User: The target is a lipocalin-like protein from Flavobacterium.
Target sequence: MNNLKITFLLLFILTNLKSVAQNSNAEKILGCWIFKELQFSEQVDFAEELNKNAKNTVVCFTPDGNFTNTKSGVESNKINGTYKISEDGKTIIQKSDISSENEDESAEIHSIDDKLLVFKLEFGKMVFERK
Starting binder sequence: GPLPLTQRQILKTPKYRAYLLTWYNEESGKNMYALIVIDENGKKRYFLTDSYDEIMRIAKEATA

Structure prediction before any mutation:
Amino acid sequence: MNNLKITFLLLFILTNLKSVAQNSNAEKILGCWIFKELQFSEQVDFAEELNKNAKNTVVCFTPDGNFTNTKSGVESNKINGTYKISEDGKTIIQKSDISSENEDESAEIHSIDDKLLVFKLEFGKMVFERK
Amino acid sequence: GPLPLTQRQILKTPKYRAYLLTWYNEESGKNMYALIVIDENGKKRYFLTDSYDEIMRIAKEATA
């Protein structure tokens, strides 16, 4: 195998290894998560109300690109919608059945591991725990 | 939105960015609206009301 063929093969392998080695937030986000905390970047008067209101919220993401949001396990409060993870894996884009038709909501994915799902927003961080 | 609290960018100009947060307050039975206005220096201002028309008026005034 000449040096040019070897160089091309190595470049192709390295490119594919990069793609495979990148964390797939689209796979890690799958399953159900229970709301844990809204961490505001500075004190705001409504922080306590928001945290109280979000308590016991469960969000679930499925491989078909659908999500559910259910508060305290009450099915009558269930919200359905669709989601996508951006190509670089850093952004979730969501559209709920209660949003206006052409308005998508987005958040930066700060981190996902076996225990925690963390979104970064302009006001701070939204933290969920895996169920 | 689909999360218990999500932000929606409602305004972006050279001087300002504005984000709207919406949730339902079960105790009051009302939708609540919080506005985050961020100026060109990154300074944040926060506003809260139960009136959509009021929060949108505030957004216009705060970014004028």
Everything said here about structure or binding is a model's computed estimate; none of it has been measured in a laboratory. The first step makes two mutations in the binder, P2I in the loop before strand 1 and E26V in the loop after strand 2. How does the pair do?

Expert: Predicted binding is essentially unchanged, so the starting design remains the current lead. The binder's P2 lies against the target's F67 and Q94, and I2 keeps both while also reaching F61 and I92. Its backbone H-bond to N69 survives. At the other site, E26 loses its salt bridge with the target's K71, and V26 has only a backbone H-bond to N53. The binder's R8 also loses its salt bridge with E103. The extra greasy contact and the lost charge pairs may roughly cancel.

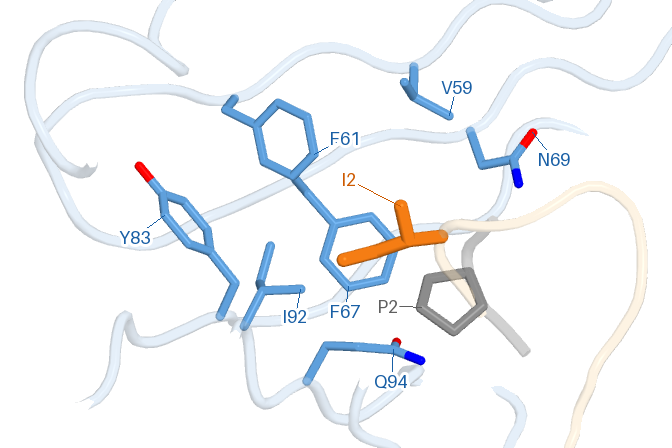
Close-up of P2I, with the old side chain in gray, the new one in orange and the target's V59, F61, F67, N69, Y83, I92 and Q94 in blue. In every panel, a dashed line is a polar contact in that particular model; a bond that most other predictions lack is treated as absent in the text.

User: Next, from the same starting design, E26S and E27L together. That removes two neighboring negative charges from the loop after strand 2.

Expert: The pair is predicted to be neutral, and neither mutation is kept. Originally E26 forms a salt bridge with the target's K71, and E27 forms one with K52. Afterwards S26 only grazes N53 and K71, while L27 has no lasting contact. The binder's Y19 gains an H-bond to E122. Losing both salt bridges costs little in the prediction, perhaps because this loop contributes little to binding.

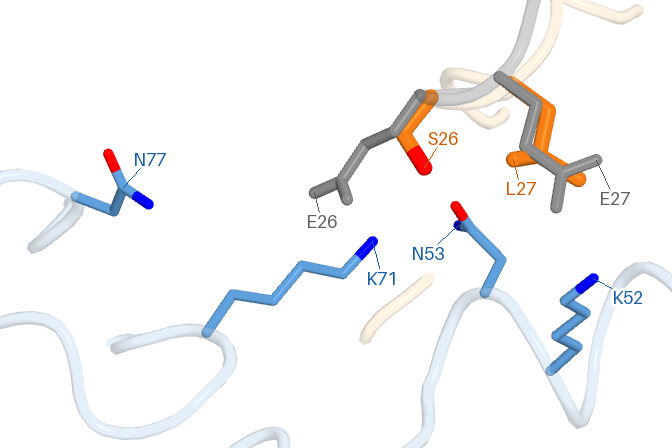
Close-up of E26S and E27L beside the target's K52, N53, K71 and N77.

User: What about E26Q, which keeps a similar length but drops the charge, combined with F47T on strand 4?

Expert: This version ranks about level with the current lead, which stays as it was. Q26 still rests against the target's K71, but without the salt bridge, and its backbone H-bonds to N53. Position 47 has no steady target contact with either residue. Elsewhere, Y19 gains an H-bond to E122 and R8 loses some contact with E103. The small effect is in keeping with a loosely engaged loop at 26 and a position 47 that does not touch the target.

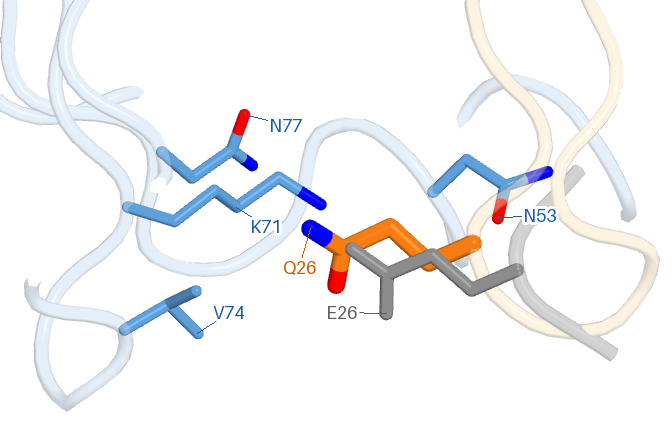
Close-up of E26Q with the target's N53, K71, V74 and N77.

User: Now a single mutation near the end of strand 2: N25I, polar to greasy.

Expert: N25I is predicted to be beneficial, by a plain margin, and becomes part of the current lead. N25 makes an H-bond to the target's E49; I25 gives that up and lies against N53 instead. The neighboring W23 also loses its H-bond and its contact with E49. In return, the binder's P2 reaches V59 and F61, and E26 makes an H-bond to N77. The gain at the nonpolar V59 and F61 may help, but the local contacts alone don't clearly explain the improvement.

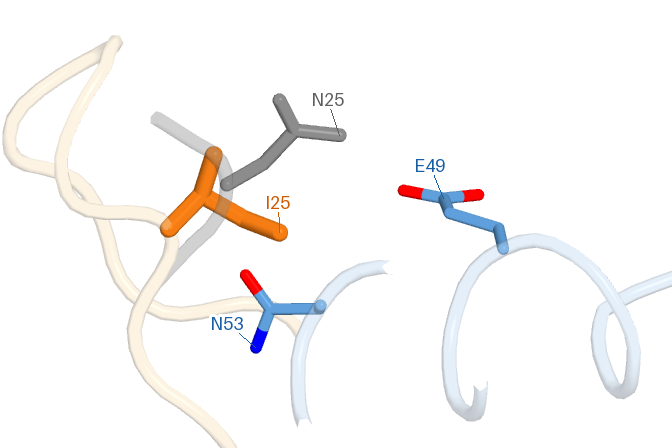
Close-up of N25I with the target's E49 and N53.

User: With I25 in place, the next step pairs L5A, in the loop before strand 1, with I38R on strand 3. One side chain shrinks and the other gains a positive charge.

Expert: Predicted binding is unchanged overall, and the current lead keeps L5 and I38. L5 sits against the target's L50, F123 and M126, whereas A5 touches only L50. At position 38, isoleucine's contact with E122 becomes a salt bridge from R38. K44 also forms a salt bridge with E122, while R17 loses its own. The new charge pairing may offset the lost greasy contact, but the step can't separate the two mutations.

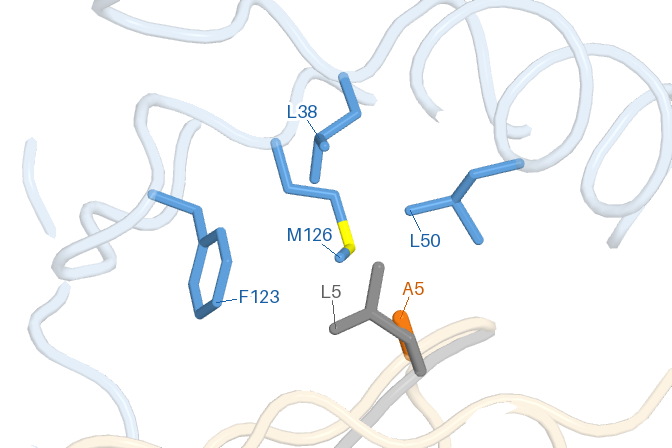
Close-up of L5A with the target's L38, L50, F123 and M126.

User: Then Y46F on strand 4, which removes just a hydroxyl group.

Expert: Y46F is expected to be a weaker binder, so Y46 stays. Both side chains lie against the target's E42, V44 and F46, but only tyrosine also makes an H-bond to E42. Two other contacts disappear: L5 with F123, and the H-bond from K44's side chain to the backbone of E122. The likeliest local reason is the lost hydroxyl, since the ring's contacts are kept.

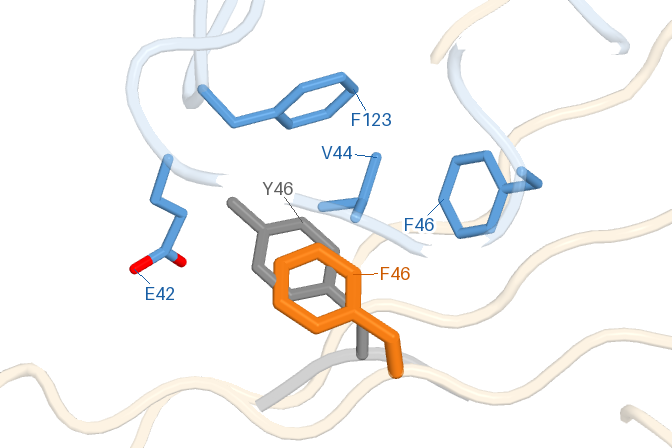
Close-up of Y46F with the target's E42, V44, F46 and F123.

User: Next come L5F in the first loop and L48K on strand 4: a larger greasy side chain at one site, a positive charge at the other.

Expert: The pair ranks better than the current lead, and both mutations are carried forward with I25. F5 keeps L5's contacts with the target's L50 and M126, adds L38 and gives up F123. K48 still rests against F46, as L48 does, and adds a salt bridge with E49. W23 regains its H-bond to E49, although P2 loses V59, F61 and F67. A positive charge beside E49 is a reasonable source of benefit, but the pair was tested together, so neither mutation can claim the gain.

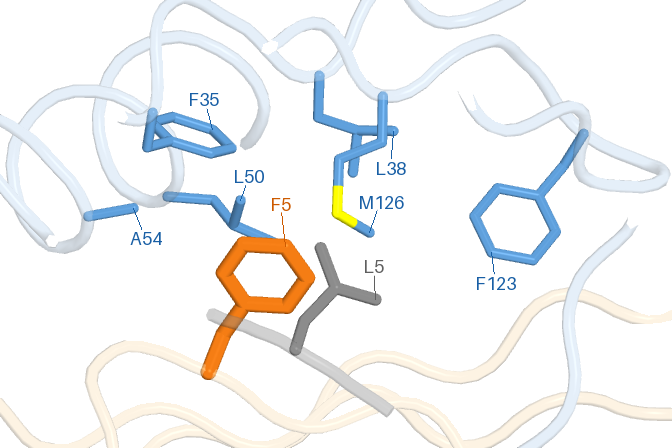
Close-up of L5F with the target's F35, L38, L50, A54, F123 and M126.

User: From that lead, Q7N on strand 1 and E26D in the loop. Both shorten a side chain while keeping its character.

Expert: The result is predicted to be neutral, and Q7 and E26 remain. Both Q7 and N7 lie against the target's F123. E26 only brushes N77, and D26 only brushes K71. With so little contact at either site before or after, a small effect is unsurprising.

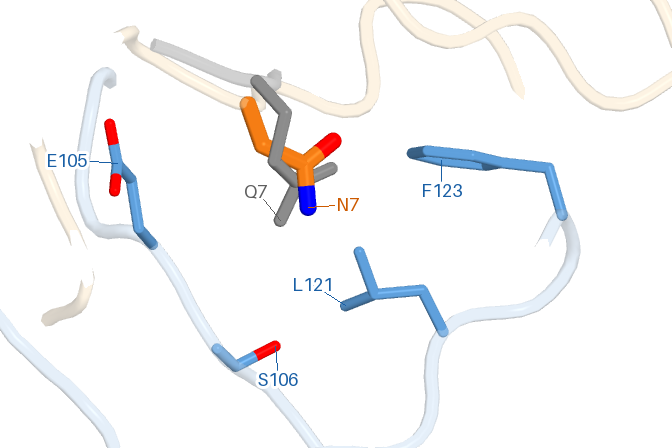
Close-up of Q7N with the target's E105, S106, L121 and F123.

User: Could position 5 take something larger still? This step joins F5W with E26I.

Expert: This combination ranks worse, so F5 and E26 are retained. W5 actually touches more of the target: it keeps L38, L50 and M126 and adds F35 and A54. I26 has no steady contact, and the binder's W23 loses its contact with F46. The larger ring may disturb the fit elsewhere, but E26I changes too, so the fault can't be assigned. More contacts at one residue need not mean a better predicted complex.

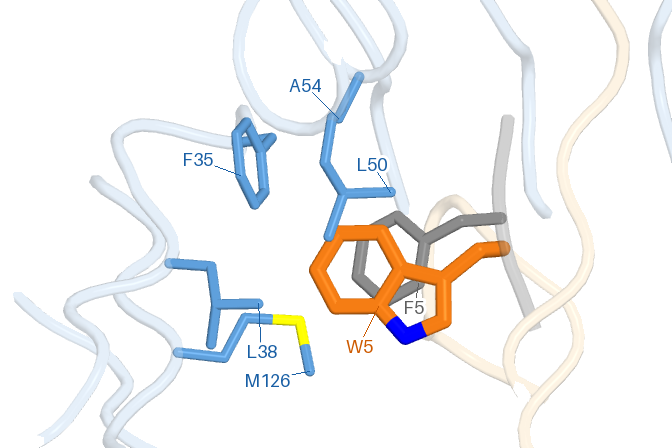
Close-up of F5W with the target's F35, L38, L50, A54 and M126.

User: Now Q7W alone, placing a large aromatic side chain on strand 1.

Expert: Q7W is predicted to stabilize the complex by a large margin, and W7 joins I25, F5 and K48 in the current lead. Q7 touches only the target's F123. W7 instead lies against E105, S106, A107, L121 and M126. The predicted pose shifts too: P4 gains N69, T70 and I79 but leaves A54, F5 leaves L38, and Y24's backbone loses its H-bond to N53. Tryptophan's large, mostly nonpolar surface probably suits this site, though the shift also contributes to the comparison.

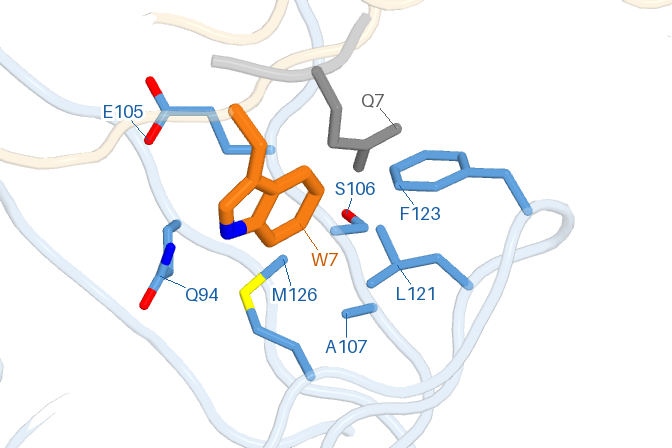
Close-up of Q7W with the target's Q94, E105, S106, A107, L121, F123 and M126.

User: With W7 present, P2S in the first loop swaps a rigid residue for a small polar one.

Expert: Predicted binding stays about the same, and P2 is kept. P2 rests against the target's N77; S2 has only slight contact with K71, V74, E75, S76 and N77. L3 picks up N77, while P4 loses K71 and R8 loses E105. Position 2 seems to tolerate the change because its contact is modest to begin with.

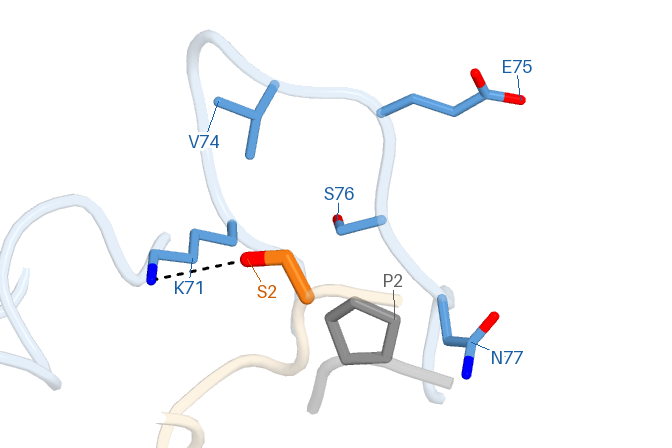
Close-up of P2S with the target's K71, V74, E75, S76 and N77.

User: One residue along, L3T makes the side chain smaller and more polar.

Expert: L3T ranks level with the current lead, which is left unaltered. L3 just skims the target's K71, N77 and I79, whereas T3 settles against N77. P2 gains contact with K71 as P4 loses it. A lightly engaged leucine may leave little to lose here.

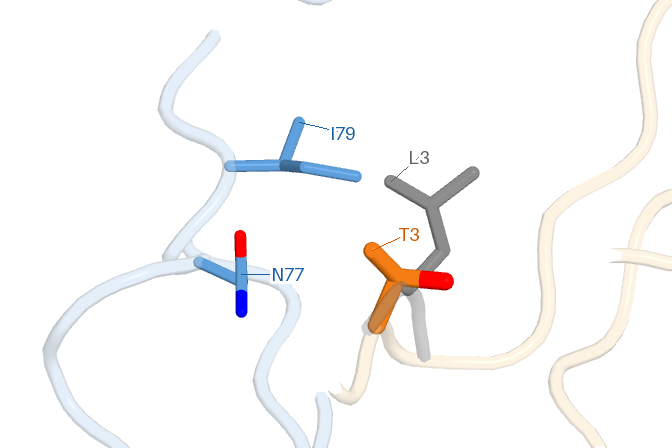
Close-up of L3T with the target's N77 and I79.

User: Y19F on strand 2 is another test of a tyrosine hydroxyl.

Expert: This one is predicted to be neutral, with Y19 retained. Y19 makes an H-bond to the target's E122 and lies against both E122 and F123. F19 keeps only F123. The hydroxyl therefore appears dispensable at this position, unlike at Y46, where removing it comes with a worse ranking.

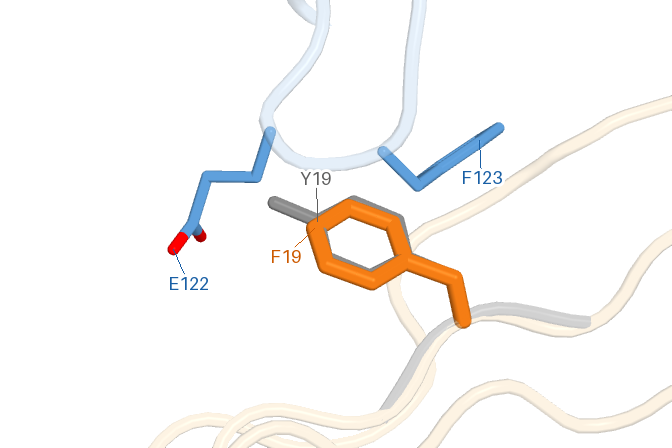
Close-up of Y19F with the target's E122 and F123.

User: On strand 4, K48F replaces the positive charge with an aromatic ring.

Expert: K48F is predicted to be strongly deleterious, so K48 stays. F48 still touches the target's F46 but cannot form K48's salt bridge with E49. The pose also shifts: P4 loses N69, T70 and K71, while P2 gains F61 and F67 and G1's backbone H-bonds to E105. Losing the charge beside E49 is a plausible cause, although the wider rearrangement makes its share uncertain.

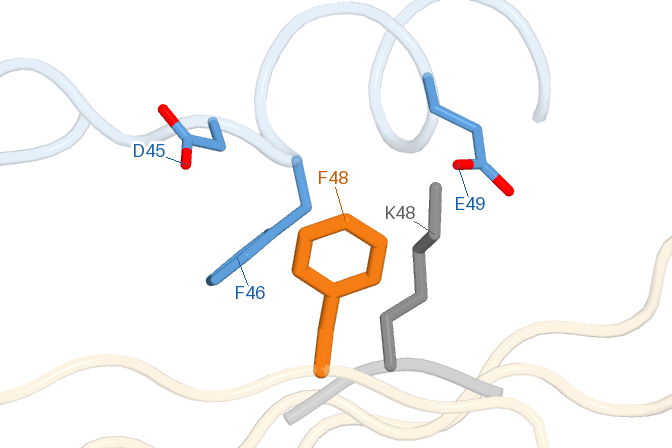
Close-up of K48F with the target's D45, F46 and E49.

User: Q9N on strand 1 looks milder, since it only shortens an amide side chain.

Expert: Even so, predicted binding is greatly reduced, and Q9 is kept. Q9 lies against the target's D104 and shares a backbone-to-backbone H-bond with it. N9 has no steady target contact. In the shifted pose, P4 loses N69, T70 and I79, while L3 gains M126 and the backbones of P2 and L3 H-bond to N69. The shorter side chain may hold this strand less well against D104.

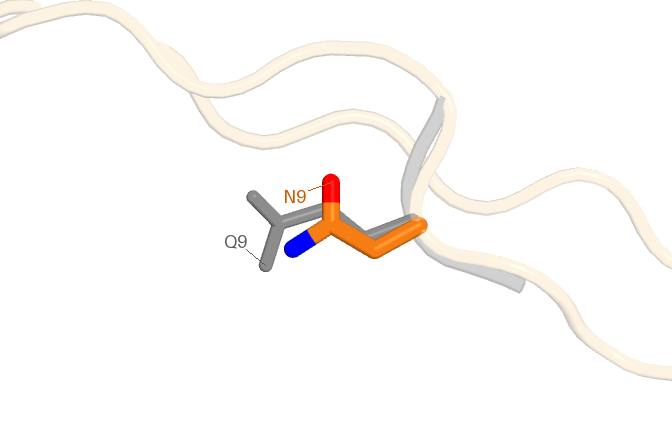
Close-up of Q9N, with the old binder laid onto the new pose and no target residue near enough to be drawn.

User: Back at position 3, L3M trades one greasy side chain for a longer, more flexible one.

Expert: L3M is expected to be a much weaker binder, and L3 remains. Its own contacts are slight both ways: K71, N77 and I79 of the target before, N69, I79 and E105 after. The losses lie elsewhere, as W7 leaves A107, R8 leaves S99 and Q9 loses its backbone H-bond with D104. These changes accompany the poor ranking, but the contacts at position 3 don't explain so large a drop.

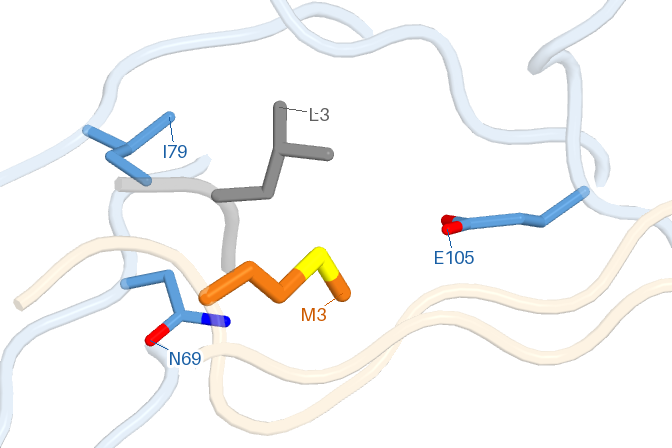
Close-up of L3M, with the old binder laid onto the new pose beside the target's N69, I79 and E105.

User: Position 19 again, this time Y19I, which removes the ring altogether.

Expert: Y19I is predicted to destabilize the complex severely, so Y19 is retained. I19 still touches the target's F123 but loses the contact and H-bond with E122. F19 loses those as well without harm, so they can't account for the drop. The pose shifts here, with P4 leaving N69, T70 and K71 as P2 gains F67 and a backbone H-bond to N69. An aromatic ring at 19 may be what matters.

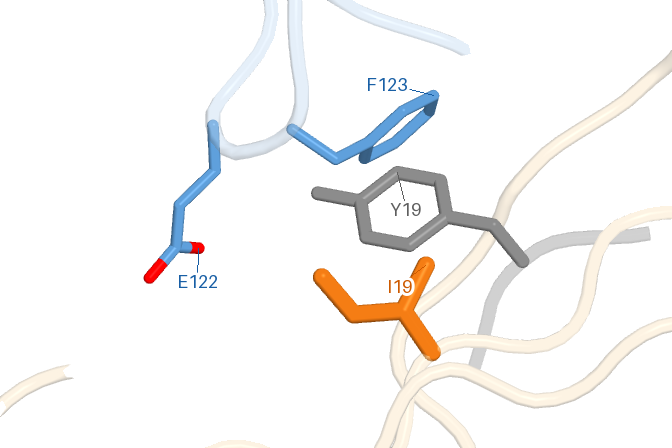
Close-up of Y19I with the target's E122 and F123.

User: W7L keeps position 7 greasy but makes it smaller.

Expert: It ranks far worse than the current lead, and W7 stays. L7 touches the target's L121 and F123, but W7's contacts with E105, S106, A107 and M126 are gone. P4 also loses N69, T70 and K71 as the pose shifts. Greasy character alone seems insufficient here; tryptophan's size and ring probably matter.

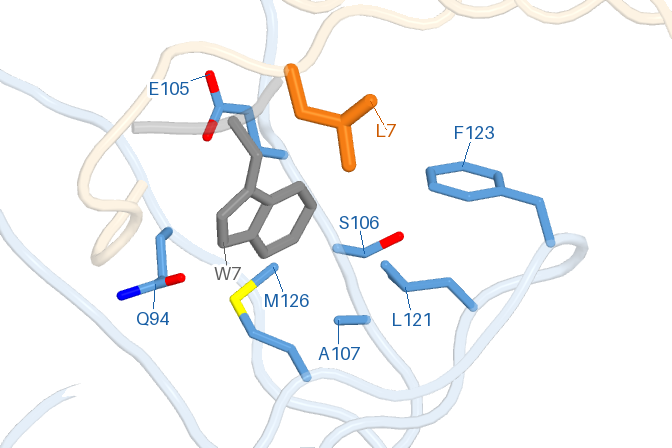
Close-up of W7L with the target's Q94, E105, S106, A107, L121, F123 and M126.

User: And L3I, a branched side chain of the same size as leucine?

Expert: Predicted binding is unchanged, so L3 is left in place. I3 lightly meets the target's K71 and N77, losing only L3's slight touch on I79, while R8 loses E105. Nothing in these small differences points to a benefit or a cost.

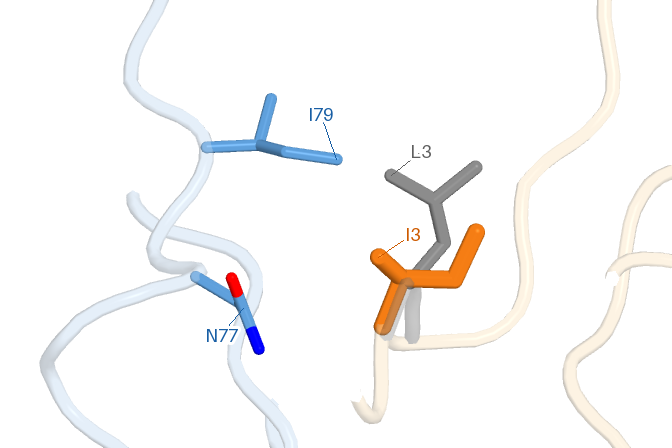
Close-up of L3I with the target's N77 and I79.

User: Which design stands at the end?

Expert: The best is the one carrying N25I, L5F, L48K and Q7W, predicted to be a far stronger binder than the start.
Final binder sequence: GPLPFTWRQILKTPKYRAYLLTWYIEESGKNMYALIVIDENGKKRYFKTDSYDEIMRIAKEATA

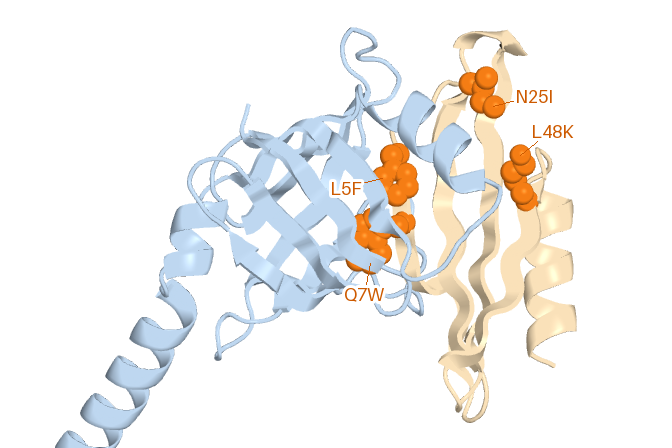
The whole final complex, with the target in pale blue, the binder in pale orange and the side chains that differ from the start as orange spheres.

User: So what does this target want from a binder?

Expert: The predictions favor a large aromatic on strand 1 most clearly: tryptophan at 7, spanning the target's E105 to A107, L121 and M126. Glutamine, asparagine and leucine there all belong to lower-ranked designs. Nearby, Q9 should stay, since shortening it coincides with losing D104 and the pose.

In the loop before strand 1, phenylalanine at 5 reaches the greasy patch around F35, L50 and M126. It arrived alongside L48K, and tryptophan was tried only with E26I, so its preference is tentative. Positions 2 and 3 tolerate several changes, but methionine at 3 is best avoided, for reasons the contacts leave open.

On strand 2, isoleucine is favored over asparagine at 25, and an aromatic at 19, where tyrosine and phenylalanine rank alike but isoleucine fails. On strand 4, Y46 should keep its hydroxyl near E42. Lysine at 48 suits the acidic E49, and phenylalanine there is disfavored.

The loop at 26 accepts varied side chains with little predicted effect, though isoleucine there was tried only in a losing pair. Effort is better spent on strand 1 and the charge pairing at E49 than on that loop.